# A nanobody against an Opisthorchis MD-2-related lipid-recognition protein

The binder covers a largely hydrophobic stretch of strand and a neighboring, more polar loop on an MD-2-related lipid-recognition domain-containing protein from Opisthorchis. All structures and binding outcomes here come from computation, and none is measured.

Target sequence: MRVPHSLLLFTSVSLFVNAGTVRYTDCGSSVTVHSVAVEPCYGTPCSLSRGSTATTQISFQADQHAGSGGKAEVSGIVGGFSVPVKLDSPQICGHVQPKCPLQSGQWYTYTKAMYIDPSYSPMQLSVRWVLKDSYGGQMVCVEIPVQLV

Starting nanobody: QVQLVESGGGLVQTGDSLRLSCAASGRIPSNYFMGWFRQAPGKERELVAAISLSDGRTYYADFAKGRFTISRDNAKNMLYLRMSSLKPEDTAVYYCAAARDMLILIGGEGIKYWGQGTQVTVSS

Computed backbone of the complex, before any changes:
Amino acid sequence: MRVPHSLLLFTSVSLFVNAGTVRYTDCGSSVTVHSVAVEPCYGTPCSLSRGSTATTQISFQADQHAGSGGKAEVSGIVGGFSVPVKLDSPQICGHVQPKCPLQSGQWYTYTKAMYIDPSYSPMQLSVRWVLKDSYGGQMVCVEIPVQLV
Amino acid sequence: QVQLVESGGGLVQTGDSLRLSCAASGRIPSNYFMGWFRQAPGKERELVAAISLSDGRTYYADFAKGRFTISRDNAKNMLYLRMSSLKPEDTAVYYCAAARDMLILIGGEGIKYWGQGTQVTVSS
């Protein structure tokens, strides 16, 4: 009954390795973006299954303009169309670690899970994430190419 | 159930204008999107234009920009497509559709509410 500790210890540490860092385009971030990850992510561009959930993580360094935090916005960019996607919880605070308020010079990870509507067609698109400060200014703007399957 | 019925198609000459109408039976939720599609013989159906019922934001295919205008009358449950400077290439059956999400409209496969179509023929 003493074998379980070795199994659990390594599994807990491995949780950080499961986030799949992805290539992205910066579309006008005013702060430093360290990385973007999408889980699950299969292939390049990430293949995301319709009818399942994909979680996006964005690591960034807040600046003095971040304030108390603002809203996230998501758009699908496909075939010349920019399509806003409604978020059920758009406030950044409640979705960052460490917790708000956002302190200048501190590193934060924004995490948001999104359900992918099974009624979508298979298509390749770019997902644009915008994280805004409390004044409506654009802190983070990243575009992530994906393939819906 | 929502049913969509298109009208206003016909035979016109190059350079003419035409207005298509789509009547919806029943209420379409105000957060829905509506669109016009067209299908020429032997070609795939393609999105022409779409409009958000909540805020009136419009979306146009490149071939439609500057020539076609989508609009709505929510009180009458009507969708319109005004087509100007018509060309023989615009000859197609035009369809009205509704969906809860703009990405469903763009992709086309998940659309549950289609009209029967109205023929537009543009002679040279």

Numbering is sequential along each chain, not by an antibody scheme. The nanobody's CDR2 and framework meet target Phe81 and Pro84, while CDR3 reaches from target Val78 and Val83 to the Asp117–Ser121 loop. Each candidate is compared with the parent, the best design so far.

## CDR2 and the nonpolar residues of CDR3

The first candidate is R57K+L103D+G110E. Binder Arg57 rests on target Pro84, Leu103 lies against target Val83 and Tyr120, and Gly110 grazes target Ser119. The prediction: a far worse binder. No reliable pose emerges, possibly because Asp103 brings a charge onto a nonpolar surface.

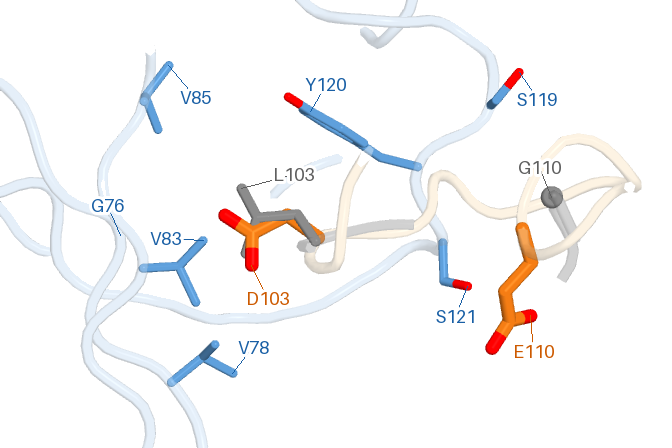
L103D and G110E, overlaid on the parent's pose near target Val83, Ser119 and Tyr120, with old side chains gray, new ones orange and target residues blue. Each close-up shows one of several predicted models, with close polar atoms joined by dashes; the text counts only contacts that most of the models share.

Y59W+I104V changes binder Tyr59, which contacts target Phe81, and Ile104, which contacts target Ser119 and Tyr120. With both in place, the nanobody is predicted to bind worse. Its pose is uncertain, but a bulkier ring or a shorter aliphatic side chain could spoil the fit.

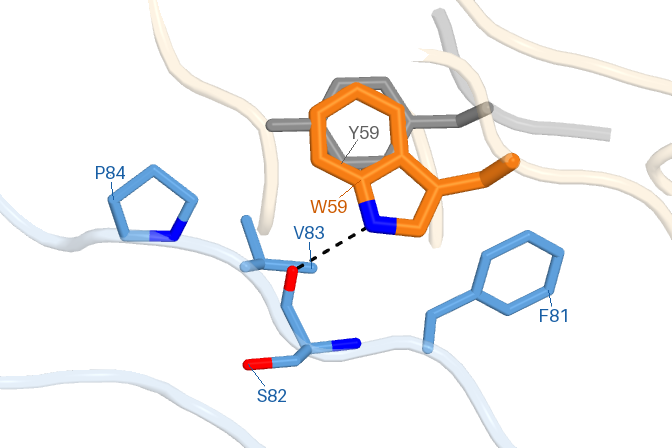
Y59W beside target Phe81, Val83 and Pro84.

Y59F+L103F+I104S alters the binder's contacts with target Phe81, with Val83 and Tyr120, and with Ser119 and Tyr120, respectively. If these substitutions are introduced, binding is expected to weaken greatly. No dependable pose results. Ser104 offers little nonpolar surface to the target's tyrosine, though the three effects cannot be separated.

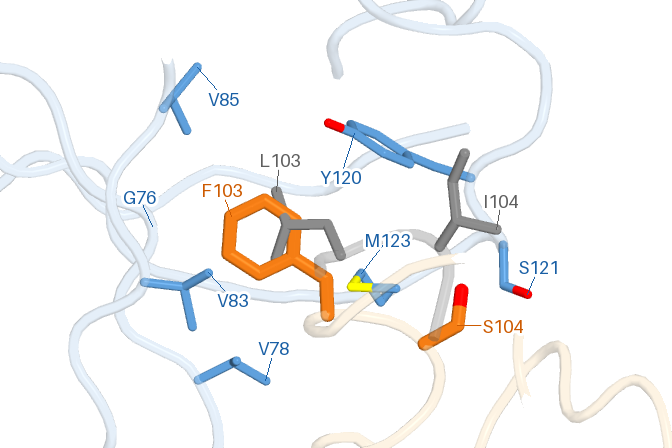
L103F and I104S near target Val83, Tyr120 and Ser121.

Y59H+G108D+G110L replaces the tyrosine on target Phe81 and two binder glycines that skim target Ser121 and Ser119. When they enter the parent, predicted binding declines sharply. The pose is unresolved. Histidine may be too polar a partner for the target's phenylalanine, or losing both glycines may strain CDR3.

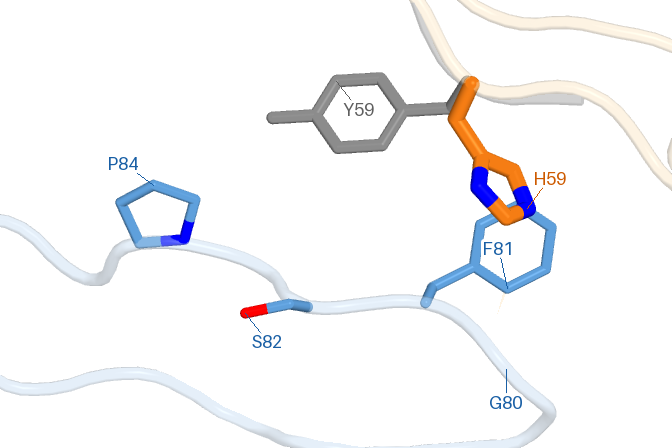
Y59H, overlaid on the parent's pose near target Phe81 and Pro84.

L103S+I106V shortens binder Leu103, on target Val83 and Tyr120, and Ile106, on target Val78 and Phe81. The modelled result: a worse binder. The pose shifts, leaving Ser103 only brushing target Val83. Val106 meets target Val78, Tyr120 and Met123 and forms a backbone hydrogen bond with Ser121, which apparently does not repay the lost hydrophobic packing.

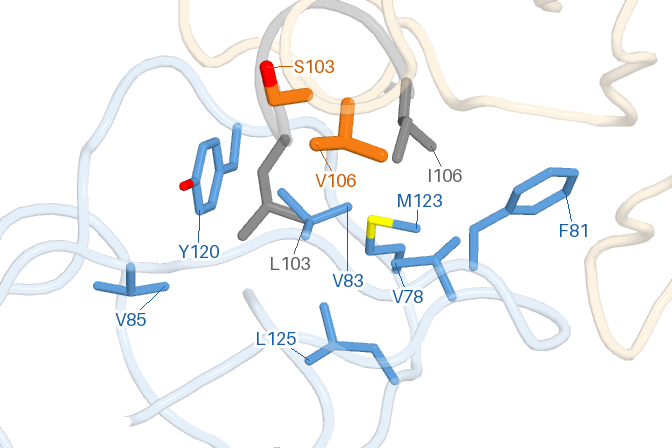
I106V and L103S among target Val78, Phe81, Val83 and Tyr120.

## CDR3 between the target's strand and loop

L103F+K112R enlarges the binder leucine on target Val83 and Tyr120 and replaces Lys112, which has no lasting target contact. With this pair, the nanobody is predicted to bind better, and it becomes the parent. Phe103 keeps both contacts and adds target Gly76 and Val85, while Arg112 stays uninvolved. Binder Ala61 gains target Phe81, and Lys65 hydrogen-bonds to the target's Gly80 backbone, although Ile104 loses target Ser119. Fuller hydrophobic coverage is a plausible cause, but neither substitution is tested alone.

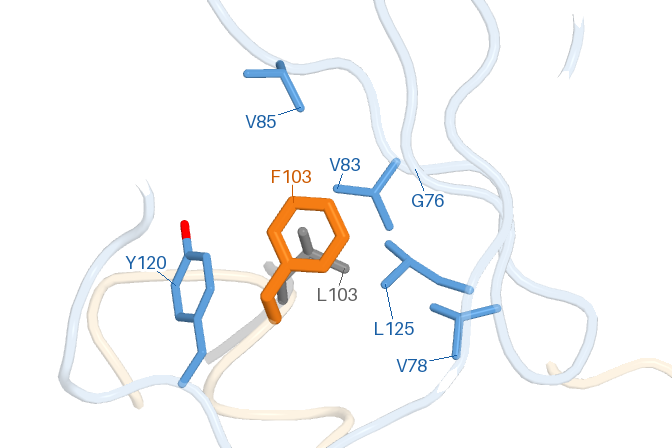
L103F among target Gly76, Val83, Val85 and Tyr120.

F103R+G108T replaces that phenylalanine, seated on target Gly76, Val83, Val85 and Tyr120, and the binder glycine grazing target Ser121. If both are made, binding is expected to weaken markedly. In an altered pose, Arg103 scarcely reaches target Val83 and Thr108 only skims target Ser119. The nonpolar patch probably accommodates a charged group poorly.

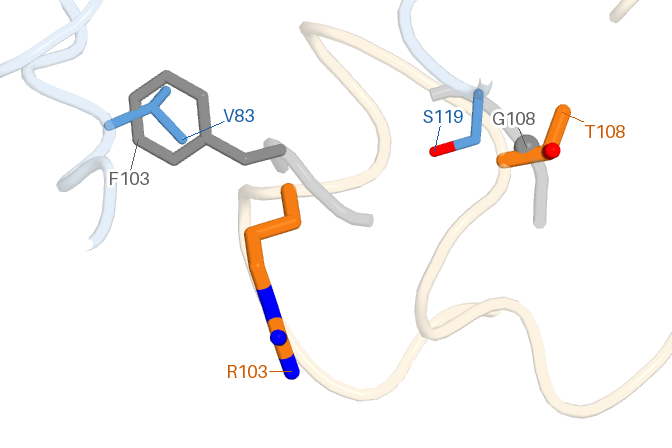
F103R and G108T near target Val83 and Ser119, with the parent overlaid on the new pose.

D101L+G107W changes two binder residues facing the target loop. Asp101 packs against and hydrogen-bonds to target Tyr120, and the Gly107 backbone bonds to target Ser121. When both are replaced, modelled binding falls steeply. No reliable pose is found. Leucine lacks a polar side chain, and tryptophan may crowd a close backbone approach.

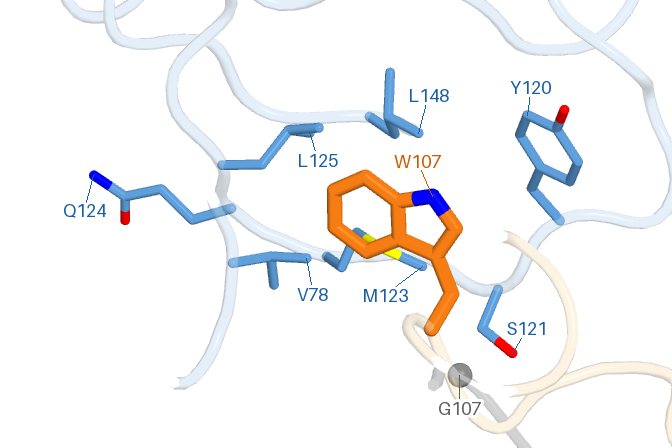
G107W, overlaid on the parent's pose near target Tyr120, Ser121 and Met123.

Y59F+D101A+G107A alters the same two hydrogen-bonding positions and binder Tyr59, which now touches target Phe81, Val83 and Pro84. The prediction: a much worse binder. The pose is again uncertain. These modest changes remove a hydroxyl and a carboxylate and add a methyl group, so lost polar bonds or a tight fit could be responsible.

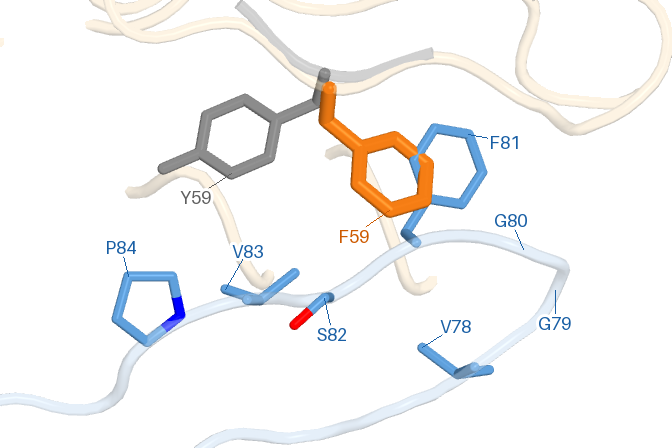
Y59F, overlaid on the parent's pose near target Phe81, Val83 and Pro84.

Y59T+D101A replaces the binder's ring on target Phe81, Val83 and Pro84 and its carboxylate at target Tyr120. With these in place, the nanobody is predicted to bind far worse. It has no dependable pose even with Gly107 intact, suggesting that Tyr59, Asp101 or both matter in their own right.

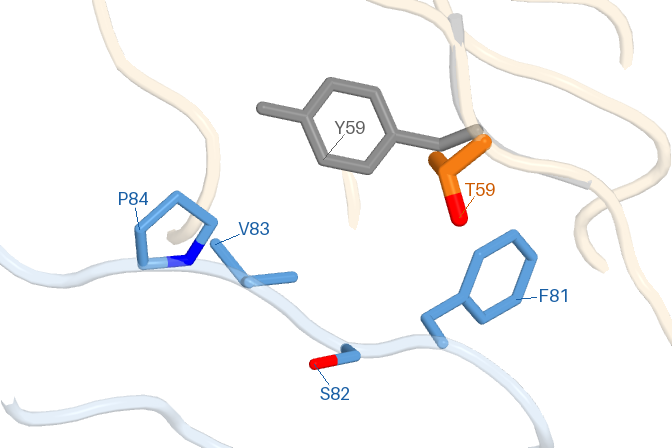
Y59T, overlaid on the parent's pose beside target Phe81, Val83 and Pro84.

## The rim and center of the interface

R57S+G108Q+I111V changes binder Arg57 on target Pro84, Gly108 at the edge of target Ser121, and Ile111, which makes no persistent contact. If these are introduced, binding is expected to improve, and this candidate becomes the parent. Ser57 and Val111 have no stable target contacts, and Gln108 still only grazes Ser121. Binder Phe103 gains target Val78, while Lys65 loses its bond to target Gly80. These contacts do not clearly explain the gain.

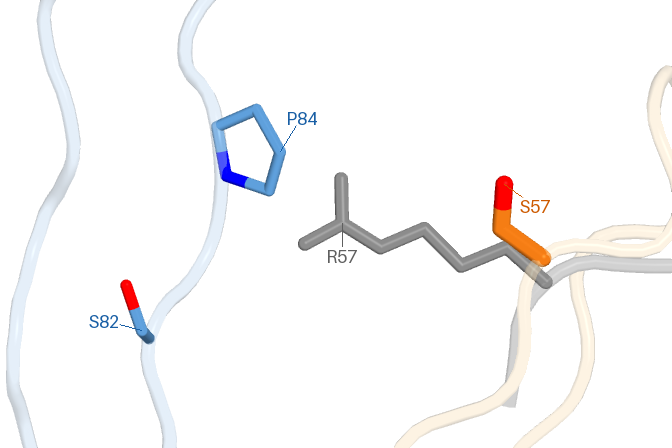
R57S near target Ser82 and Pro84.

Y59W+M102V+G107Y replaces binder Tyr59 on target Phe81 and Pro84, Met102 on target Val83, and Gly107, bonded to target Ser121. When all three enter the parent, predicted binding declines greatly. No pose is reliable. Crowding by either new ring, or valine's shorter reach, may contribute.

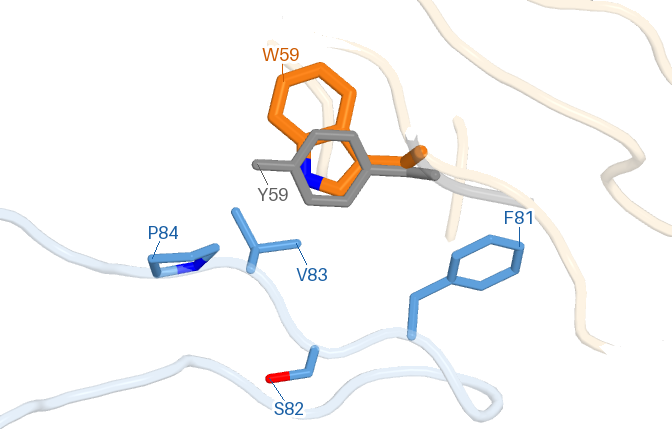
Y59W next to target Phe81, Ser82 and Pro84.

F103Y+G107D adds polarity to binder Phe103, which covers target Gly76, Val78, Val83, Val85 and Tyr120, and to Gly107 at target Ser121. The computed outcome: a far worse binder. Tyr103 contacts target Val78, Val83, Tyr120 and Met123 and hydrogen-bonds to the Val83 backbone. Asp107 bonds to target Ser121, and Met102 gains target Phe81. However, binder Arg100 loses its salt bridge to target Asp117, Asp101 its hydrogen bond to target Tyr120, and Ile104 its packing on that ring. The new bonds seem to come at the expense of the existing hold on the loop.

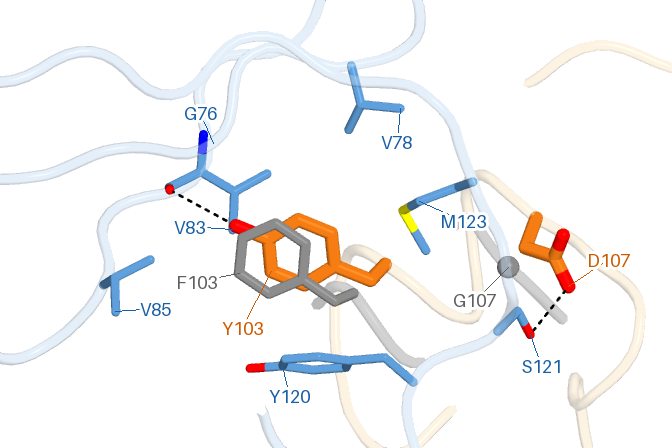
F103Y and G107D among target Val83, Tyr120, Ser121 and Met123.

D101G+G107K substitutes the binder residues that hydrogen-bond to target Tyr120 and Ser121. With both in place, the nanobody is expected to bind much worse. The pose is unresolved, consistent with a need for the carboxylate at 101, the compact glycine at 107, or both.

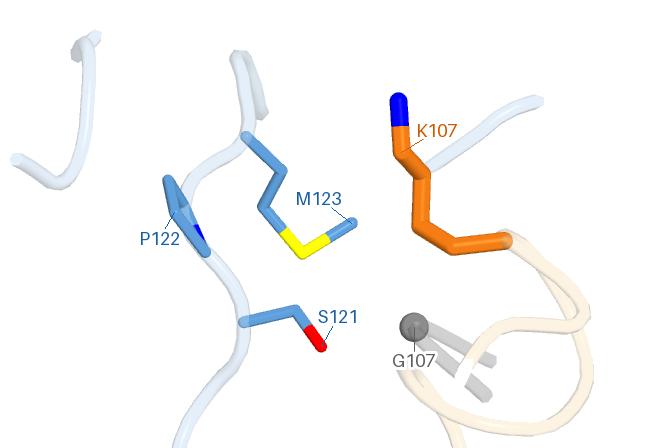
G107K near target Ser121, Pro122 and Met123.

F103L+E109A replaces binder Phe103, on target Gly76, Val78, Val83, Val85 and Tyr120, and Glu109, which now simply rests against target Ser121. If the pair is introduced, binding is predicted to improve, and the candidate is carried forward. Leu103 contacts target Val83, Tyr120 and Leu125, and the Ala109 backbone hydrogen-bonds to target Ser121. Binder Tyr59 and Ile106 gain target Val83, and Ile104 regains target Ser119. CDR3 may settle more closely, but because leucine also served in the starting design, the gain cannot be assigned to it alone.

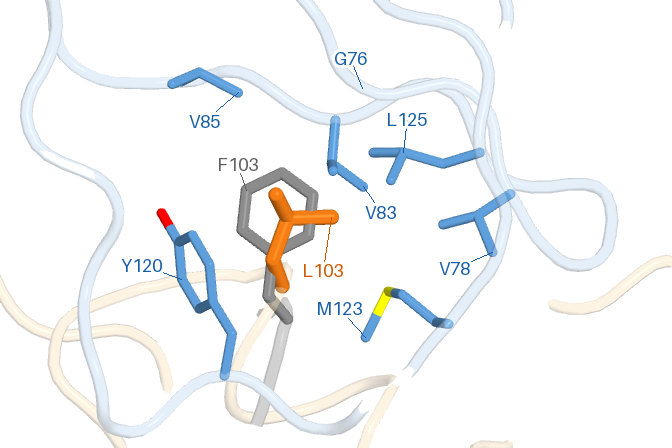
F103L among target Val83, Tyr120 and Leu125.

## The interface as a whole

This last candidate is the best overall, with a confidently modelled interface and predicted binding far better than the starting design's. Its net substitutions are R57S+G108Q+E109A+I111V+K112R.

Final nanobody: QVQLVESGGGLVQTGDSLRLSCAASGRIPSNYFMGWFRQAPGKERELVAAISLSDGSTYYADFAKGRFTISRDNAKNMLYLRMSSLKPEDTAVYYCAAARDMLILIGQAGVRYWGQGTQVTVSS

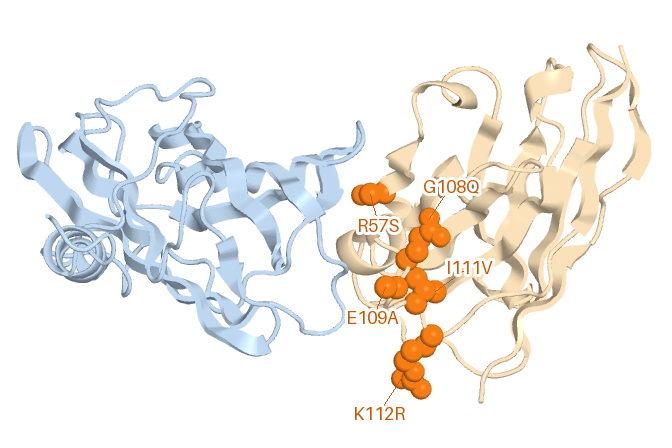
The final complex, with the target pale blue, the binder pale orange and side chains that differ from the start as orange spheres.

The predictions favor hydrophobic coverage of target Val78, Phe81, Val83, Pro84 and Tyr120. Binder Tyr59, Met102, Ile104 and Ile106 supply it, together with leucine or phenylalanine at 103 and support from Phe33, Leu47 and Ala61. At the target loop, they favor binder Arg100 paired with Asp117, binder Asp101 bonded to Tyr120, and backbone bonds from binder Gly107 and Ala109 to Ser121.

Binder positions 57, 108, 109, 111 and 112 accept some change. The predictions disfavor polar or charged residues at 103, shortening Ile104 or Ile106, and replacing Tyr59, Asp101 or Gly107. Because every candidate combines substitutions, these preferences remain inferences.